# Reading a helical binder against an integrase

The target is a site-specific integrase from Bacillales, and the chain shown may be one domain of it. Enzymes of this family cut and rejoin DNA at particular sequences.

Target sequence: MPLWRNPFFLEDQELARLLFYTDLRVGEGLALKWSDMDFEKNLLRVNKTLDITTRKTTTTKTKGSVGYVPFPAFIGEMLERIKKESAEKIYGFNNDMFVFGVVVPYHYSHFRKHFKSLFPELRIHDLRHSYASYLINKGVDIYLVKELMRHDDIKQTTNTYGHLYAERKREAMSVFDD

The site is a mostly greasy surface built from several helices and the loops between them. Phe9, Gln13, Ala16, Arg17, Phe20 and Tyr21 line one part. Phe115, Ser117 and Leu118 lead into a loop running from Phe119 to Leu122. Beyond it lie Asp126, Leu127, Ser130, Ser133, Tyr134 and Asn137, with Thr160 and Leu164 at the edge.

The binder is a 63-residue miniprotein that reaches this surface with two helices.

Starting binder sequence: SKKKEMKKELKKVEKEQKKAEDRLIKKFKKEGFSKEDQDFALEFLLAMYFYRRLKIERRFLNQ

Predicted starting complex, target first:
Amino acid sequence: MPLWRNPFFLEDQELARLLFYTDLRVGEGLALKWSDMDFEKNLLRVNKTLDITTRKTTTTKTKGSVGYVPFPAFIGEMLERIKKESAEKIYGFNNDMFVFGVVVPYHYSHFRKHFKSLFPELRIHDLRHSYASYLINKGVDIYLVKELMRHDDIKQTTNTYGHLYAERKREAMSVFDD
Amino acid sequence: SKKKEMKKELKKVEKEQKKAEDRLIKKFKKEGFSKEDQDFALEFLLAMYFYRRLKIERRFLNQ
């Protein structure tokens, strides 16, 4: 099957969804292995990152920062489907393999190319902050959002913009009603 | 003034966002994206542009 048949490749969509709903940095997402996933608790372990220049995994050395990050149930279902398909297709499949990739991680350059084809004015770095913005737009309690954030500069001002953002989303979604 | 400059930057982002939305919708029509993928891409675009406006406002509030 040609890798370029769908301009938003399966791995690109699934990686983008994961990054969006978990506030992971792209290197953290690319470094995930199946052994990092807890599908019973819908938690993932964040203890390493992929250096996109060298393509080597490095340990996250931030003190007290070995973290377990929750993910929504539908992200867990998505990841379990990927795992089942990979196990059926890949000889010797095991949990030490990458969630995105097999024995080597998915290429950042491919992900970046497809991301920029859809969102030329945006940066991949901005993915990691959009989770808080999404929750505010959905009307989630601002104090719950602050507790769910791994922390960022966005917490201090999130009160002010949540209601305004919900109206903009409703308008954008109406484009699909007919 | 700072407020006027901030409003100018926010308007520029608003124009950029509308352009990006139109580009996405056009691409969906040509490339046969599923409704679920279309919904995700638009939700993501809205969230990303909300975040960009938030950063602009913080910069001008913080001097």
């Amino acid at each position: 099957m040609p890798l370029w048949r769908n301009p938003f490749f399966l791995e690109d969509q699934e990686l983008a969804r994961l990054l969006f709903y978990t506030d992971l940095r792209v290197g953290e997402g690319l470094a995930l292995k199946w052994s990092d996933m807890d599908f019973e608790k819908n938690l993932l372990r964040v203890n390493k990152t992929l250096d996109i220049t060298t393509r080597k995994t490095t340990t996250t050395k931030t003190k007290g920062s070995v973290g377990y990050v929750p993910f929504p149930a539908f992200i867990g279902e998505m990841l379990e489907r990927i795992k089942k398909e990979s196990a059926e297709k890949i000889y010797g499949f095991n949990n030490d393999m990458f969630v995105f990739g097999v024995v080597v991680p998915y290429h950042y350059s491919h992900f970046r190319k497809h991301f920029k084809s859809l969102f030329p004015e945006l940066r991949i770095h901005d993915l990691r902050h959009s989770y808080a913005s999404y929750l505010i737009n959905k009307g989630v309690d601002i104090y719950l959002v602050k507790e769910l954030m791994r922390h960022d500069d966005i917490k201090q001002t999130t009160n002010t913009y949540g209601h305004l953002y919900a109206e903009r989303k409703r308008e954008a979604m109406s484009v699909f009603d007919d | 003034s700072k407020k006027k400059e901030m409003k100018k930057e926010l308007k520029k982002v608003e124009k950029e966002q509308k352009k990006a939305e139109d580009r996405l919708i056009k691409k969906f029509k040509k490339e046969g994206f599923s409704k679920e993928d279309q919904d995700f891409a638009l939700e993501f675009l809205l969230a990303m542009y909300f975040y960009r406006r938030l950063k602009i406002e913080r910069r001008f509030l913080n001097q």

In the starting model, binder Phe44 sits among target Phe20, Phe115, Phe119 and Leu127. Binder Asp37 pairs with target Arg17, and binder Arg23 with target Glu121. Structures and outcomes alike are computed, not measured: treat every effect here as a likely but unverified prediction.

Each design below is compared with the current lead, the best one so far.

## Design 1: Phe28→Tyr and Phe33→Ile

With these two edits, computed binding stays about level, and the current lead is unchanged. In the lead, Phe28 on helix 1 has no steady target contact, while Phe33, in the loop between the helices, rests on target Leu118. The model gives no reliable placement for the edited binder, so its contacts can't explain the result.

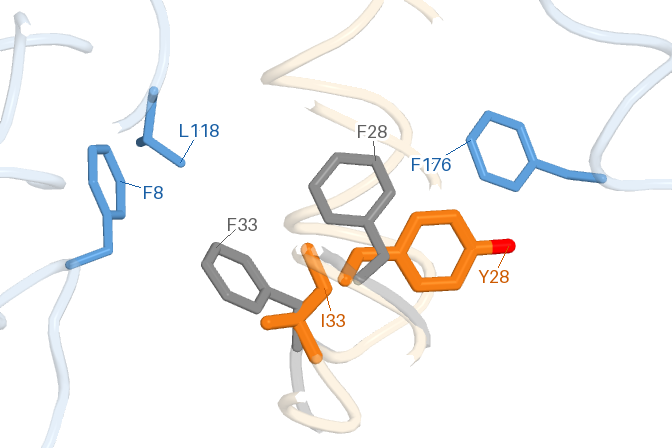
Phe28→Tyr and Phe33→Ile near target Phe8, Leu118 and Phe176, with the old side chains gray, the new ones orange and the target's residues blue. Throughout, dashed lines are the polar contacts of just the one model drawn; some don't hold up in repeat predictions, and the text doesn't count them.

## Design 2: Ala41→Leu and Tyr51→Asn

Both edits are on helix 2, and together they send computed binding up sharply. This design becomes the current lead, carrying Leu41 and Asn51.

Ala41 only grazes target Phe119; Leu41 covers both Leu118 and Phe119. Tyr51 stacks against and hydrogen-bonds target His129. Asn51 instead hydrogen-bonds the backbone of Arg128 and also Ser133. A larger greasy side chain at 41 and a compact polar one at 51 plausibly suit their surroundings, but the binder also shifts, and the pair can't be split here.

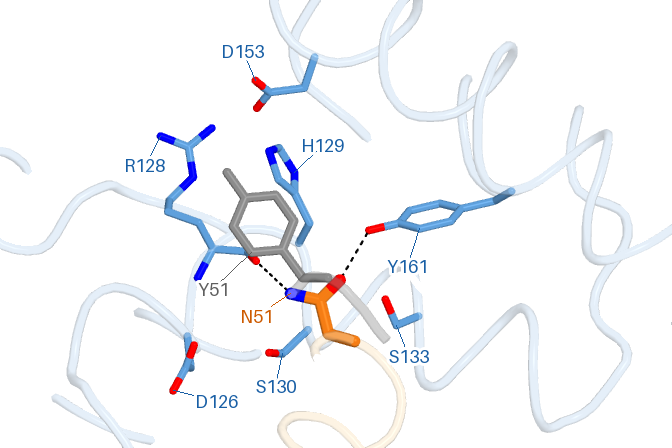
Tyr51→Asn among target Asp126, Arg128, His129, Ser130, Ser133, Asp153 and Tyr161.

## Design 3: Glu31→Leu and Leu54→Ile

Computed binding hardly changes with this pair, so the lead stays. Glu31, on helix 1, gives up a faint touch on target Leu3. On helix 2, residue 54 trades target Leu164 for Tyr161, and binder Lys27 loses Leu118. Leucine and isoleucine are similar in size and greasiness, which may be why the swap at 54 costs so little.

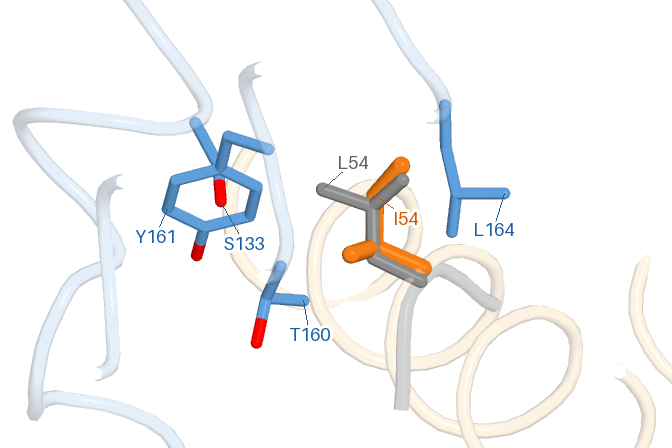
Leu54→Ile beside target Ser133, Thr160, Tyr161 and Leu164.

## Design 4: Glu16→Asp and Asn51→Tyr

Here computed binding goes down, and the lead keeps Glu16 and Asn51. The shorter Asp16 no longer reaches target Glu121. Tyr51 packs on His129 again but gives up the hydrogen bonds to Ser133 and the Arg128 backbone. Losing those polar contacts is a likely part of the cost, though the edit at 16 may share it.

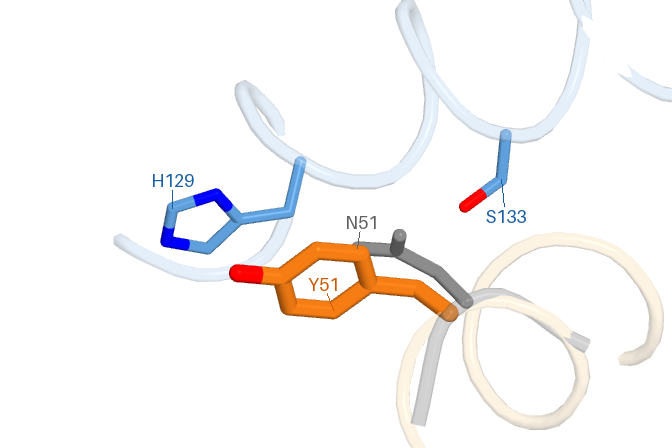
Asn51→Tyr near target His129 and Ser133.

## Design 5: Glu57→Ile

This single edit, near the end of helix 2, takes computed binding down, so Glu57 stays. Yet the contacts seem to improve: Glu57 barely meets target Leu164, while Ile57 packs against it, and neighboring Arg58 gains Gln156. Nothing in the contacts explains the loss. Added greasy contact is evidently no guarantee of a better prediction.

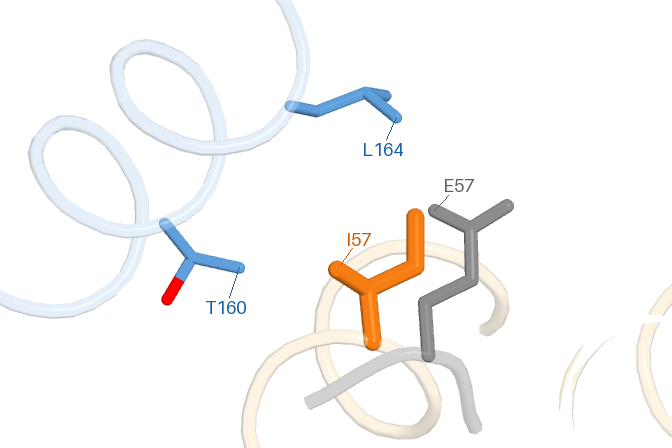
Glu57→Ile beside target Thr160 and Leu164.

## Design 6: Glu43→Tyr and Met48→Lys

Together, these helix 2 edits lower computed binding, and neither is carried forward. Glu43 hydrogen-bonds target Tyr134; Tyr43 turns to Phe20 and the backbone of Ala132. Met48 lies across Phe115, Phe119, Leu122, Asp126 and Leu127. Lys48 gains a salt bridge with Asp126 but keeps only Leu122 besides. A charged side chain is probably a poor replacement for methionine in such greasy company, though the binder shifts and Glu43 is lost too.

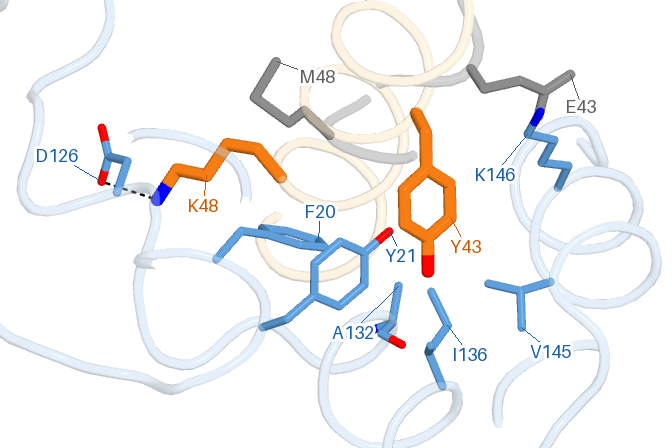
Glu43→Tyr and Met48→Lys, with target Phe20, Tyr21, Asp126, Ala132, Ile136, Val145 and Lys146.

## Design 7: Ala47→Tyr and Leu54→Glu

With this pair, computed binding drops steeply, and the lead is unchanged. Ala47 nestles against target Phe20, Ser130 and Tyr134; the much larger Tyr47 keeps Phe20 and Tyr134 but not Ser130. Glu54 loses Leu164 altogether. Binder Leu24 and Met48 also come away from Phe119. Bulk at 47 and charge at 54 are both plausible culprits, and this design can't separate them.

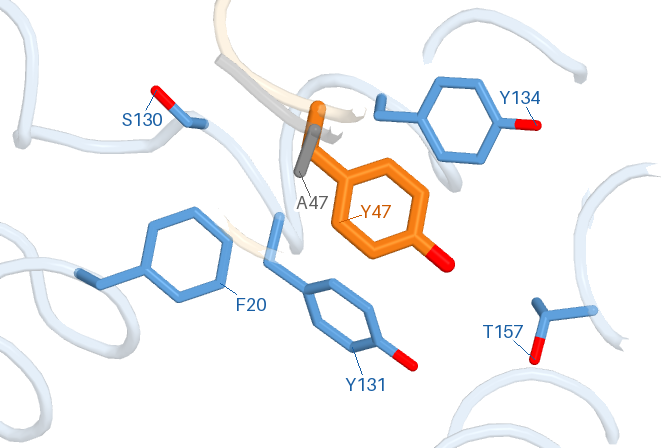
Ala47→Tyr among target Phe20, Ser130, Tyr131, Tyr134 and Thr157.

## Design 8: Ala20→Phe and Tyr49→Phe

One edit falls on each helix, and computed binding goes down by a large margin. The lead keeps Ala20, which only brushes target Glu121, and Tyr49, which packs on Leu122. The model can't place the edited binder reliably, so there are no new contacts to read. Phe20 is far bulkier than alanine and may not fit, but that is only a guess.

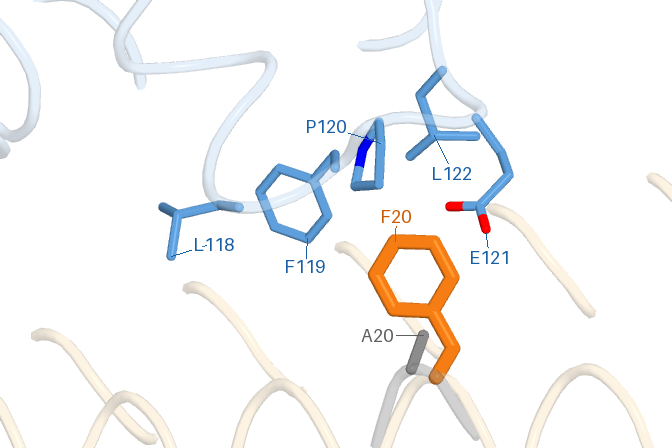
Ala20→Phe near target Leu118, Phe119, Pro120, Glu121 and Leu122.

## Design 9: Glu31→Leu

Now the helix 1 edit from design 3 is made alone, and computed binding is again about even. The lead keeps Glu31. Its slight touch on target Leu3 disappears, while binder Lys27 picks up a hydrogen bond to the backbone of Ser117. Position 31 sits at the margin of the interface, so a small effect is unsurprising.

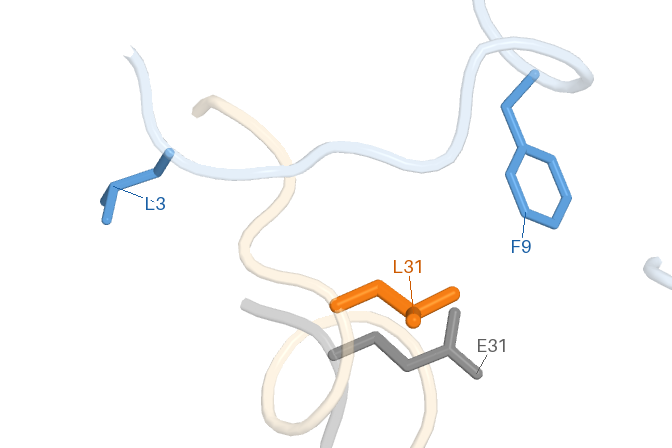
Glu31→Leu near target Leu3 and Phe9.

## Design 10: Phe44→Glu and Met48→Lys

Two greasy helix 2 residues become charged, and computed binding falls heavily. Phe44 and Met48 remain in the lead. Phe44 packs on target Ala16, Phe20, Phe115, Phe119 and Leu127, and Met48 shares several of those neighbors. No dependable pose emerges for the edited binder. Placing two charges against this oily patch is probably unfavorable, but their separate shares are unknown.

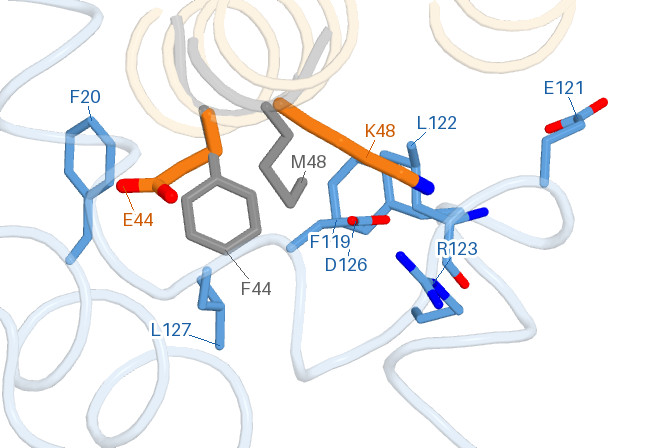
Phe44→Glu and Met48→Lys near target Phe20, Phe119, Glu121, Leu122, Arg123, Asp126 and Leu127.

## Design 11: Met48→Lys and Asn51→Phe

This combination brings computed binding down, so Met48 and Asn51 stay. Lys48 again gains a salt bridge with target Asp126 and loses Phe115, Phe119 and Leu127; it also sits near the like-charged Arg123. Phe51 only skims His129, Ser133 and Tyr161. Phenylalanine can't replace asparagine's side-chain hydrogen bonds, a likely contributor alongside the change at 48.

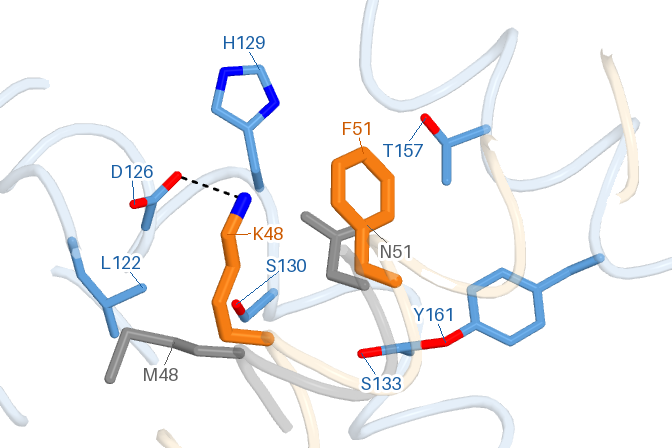
Met48→Lys and Asn51→Phe among target Leu122, Asp126, His129, Ser130, Ser133, Thr157 and Tyr161.

## Design 12: Val13→Leu and Phe44→Val

With these edits, computed binding goes up, and the current lead now carries Leu13 and Val44. Residue 13, on helix 1, has no steady target contact before or after. Val44 keeps Phe20 and Phe119 but gives up Ala16, Phe115 and Leu127. Elsewhere, Met48 loses Phe119 and Asn51 loses the Arg128 backbone. Fewer contacts with a better prediction is a puzzle; a smaller greasy side chain may relieve crowding at 44, but Leu13 could matter too.

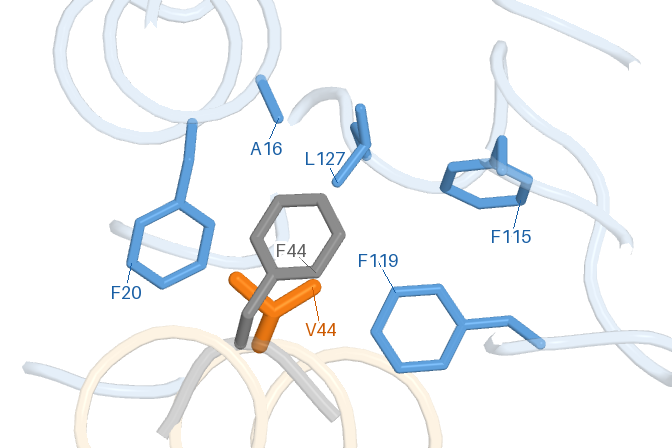
Phe44→Val among target Ala16, Phe20, Phe115, Phe119 and Leu127.

## Design 13: Arg23→Ile and Lys27→Asp

Both edits sit on helix 1, and computed binding goes down. Arg23 and Lys27 stay in the lead. Ile23 still packs on target Pro120 but has no salt bridge with Glu121. Asp27 barely reaches Ser117 and Leu118, where Lys27 packs on Leu118. Binder Arg52 gains a salt bridge with Asp126, which evidently doesn't compensate. The shorter side chain at 27 may be part of the problem, but the pair leaves this open.

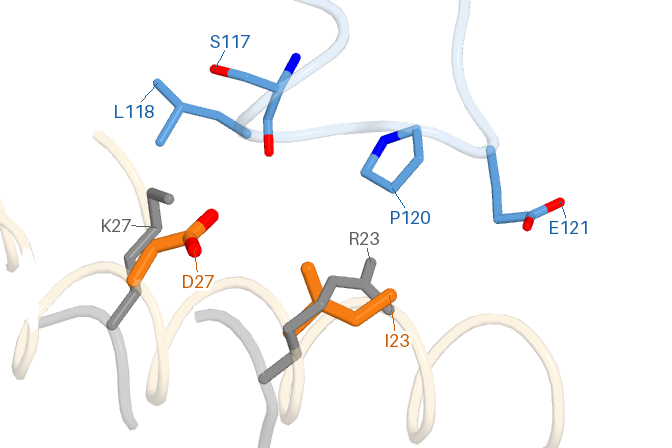
Arg23→Ile and Lys27→Asp near target Ser117, Leu118, Pro120 and Glu121.

## Design 14: Glu31→Asn and Leu41→Ala

Computed binding falls a long way with this pair, and the lead keeps Glu31 and Leu41. Asn31 loses a faint touch on target Arg5. Ala41 holds Phe119 but lets go of Leu118, and as the binder shifts, Lys27 loses Leu118 and Leu45 loses Phe119. Alanine's small size probably leaves the greasy surface under-covered, although residue 31 changed as well.

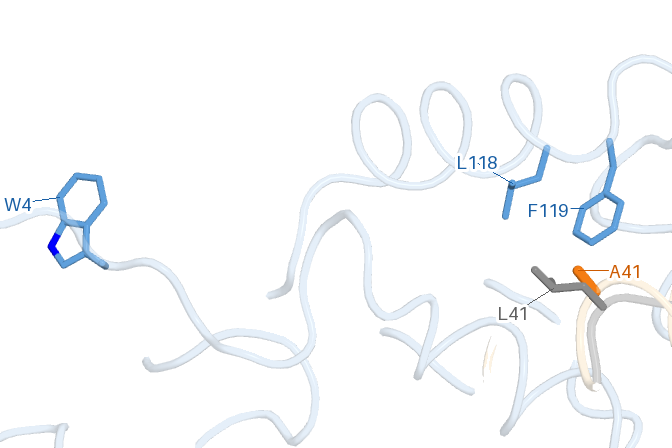
Leu41→Ala beside target Trp4, Leu118 and Phe119.

## Design 15: Arg23→Tyr

A single edit on helix 1, and computed binding goes up. The current lead now carries Tyr23.

Arg23 packs on target Pro120 and pairs with Glu121. Tyr23 keeps Pro120, adds Leu118 and hydrogen-bonds the backbone of Ser117. The binder shifts, and Arg52 gains both the Glu121 backbone and a salt bridge with Asp126. Those Arg52 contacts also appeared in design 13, which did worse, so they can't be the whole story. Tyrosine's mix of aromatic ring and polar hydroxyl plausibly suits this spot.

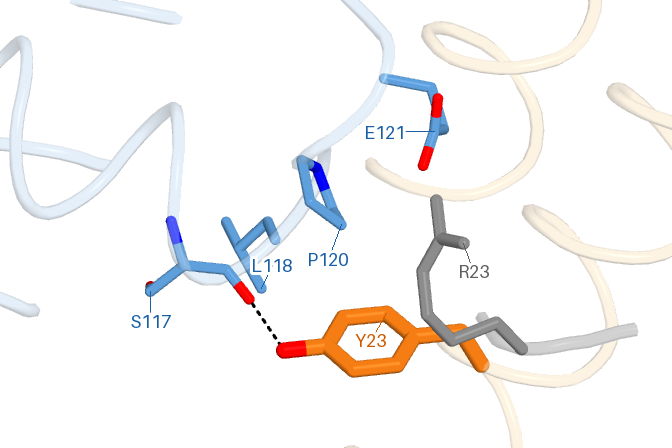
Arg23→Tyr near target Ser117, Leu118, Pro120 and Glu121.

## Design 16: Val44→Tyr and Tyr49→Val

These helix 2 edits cause a large fall in computed binding, so Val44 and Tyr49 remain. Tyr44 touches more of the target than Val44 does, adding Ala16, Leu127 and Ser130 to Phe20. Val49, however, loses Leu122, and binder Asp37 comes away from Gln13. Valine is probably too small to reach Leu122 from position 49; whether the bulk at 44 also hurts is unresolved.

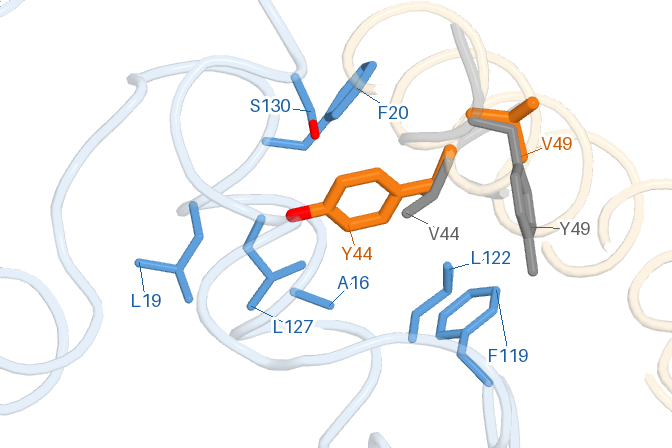
Val44→Tyr and Tyr49→Val among target Ala16, Leu19, Phe20, Phe119, Leu122, Leu127 and Ser130.

## Design 17: Lys27→Ile and Met48→Lys

With one edit on each helix, computed binding sinks sharply, and the lead holds. Lys27 packs on target Ser117 and Leu118, and Met48 on its broad greasy patch. The edited binder has no trustworthy pose, so its contacts are unknown. Charge at 48 is a reasonable suspect, but the edit at 27 can't be cleared.

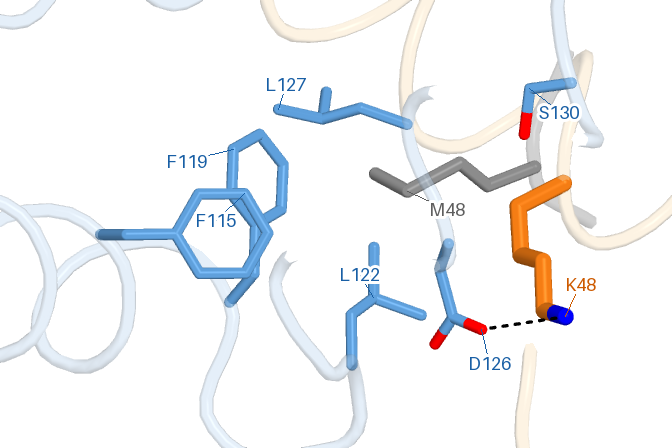
Met48→Lys among target Phe115, Phe119, Leu122, Asp126, Leu127 and Ser130.

## Design 18: Leu41→Lys and Phe50→His

Computed binding plunges with this helix 2 pair, and Leu41 and Phe50 stay. Lys41 keeps target Leu118 but loses Gln13 and Phe119. His50 keeps Asn137 and loses Ser133. Arg52 also loses Leu122 and its salt bridge with Asp126. A charged side chain at 41 likely suits the greasy surface poorly, with the share due to His50 unknown.

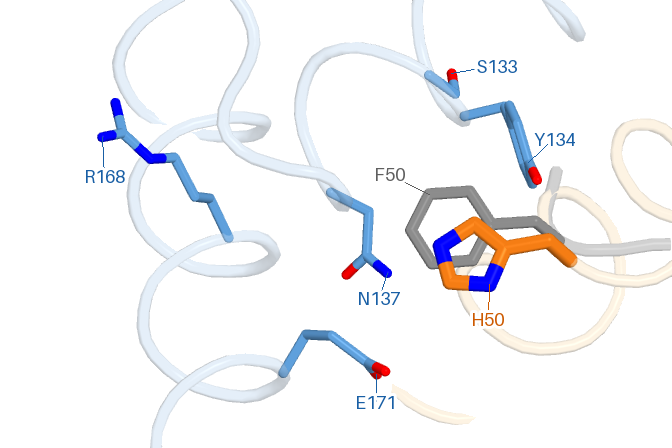
Phe50→His near target Ser133, Tyr134, Asn137, Arg168 and Glu171.

## The final design

The overall best is the lead from design 15, with Leu13, Tyr23, Leu41, Val44 and Asn51. Its computed binding is far above the starting binder's.

Final binder sequence: SKKKEMKKELKKLEKEQKKAEDYLIKKFKKEGFSKEDQDFLLEVLLAMYFNRRLKIERRFLNQ

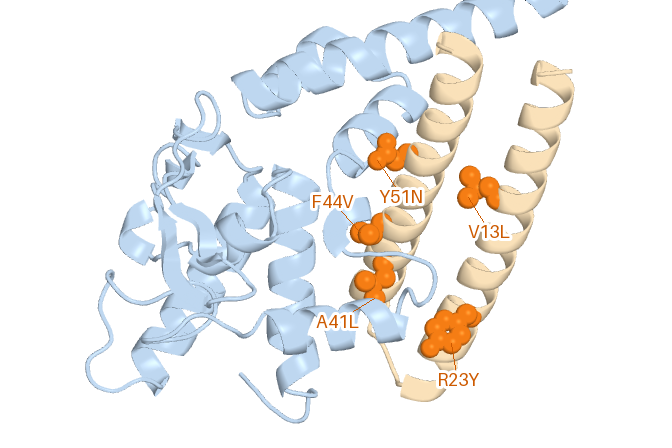
The whole final complex, with the target pale blue, the binder pale orange and the side chains that differ from the start shown as orange spheres.

## What this target wants from a binder

The predictions favor a greasy stripe along helix 2, framed by selected polar contacts. At 41, leucine looks right for target Leu118 and Phe119: alanine and lysine both accompany large losses, though each came with a partner. At 48, keep methionine; lysine does worse in all four pairings, even when it gains a salt bridge with Asp126. At 44, the predictions lean toward modest, greasy valine over phenylalanine, tyrosine or glutamate, but every test there was paired.

At 51, asparagine is favored for its hydrogen bonds near Arg128 and Ser133; tyrosine and phenylalanine do worse in combination. At 23, the evidence is cleaner: tyrosine improves on arginine by itself, joining ring contacts with Leu118 and Pro120 to a hydrogen bond with the Ser117 backbone.

Keep small alanine at 47 and tyrosine at 49, more tentatively, since their replacements were never tested alone. Position 54 seems to tolerate isoleucine in place of leucine, while glutamate there belongs to a much worse pair. Position 31 matters little when changed to leucine.

Avoid putting charge into the greasy center, and don't chase contacts for their own sake: Ile57 gains one and still scores lower. The safest next step is to test the paired edits one at a time.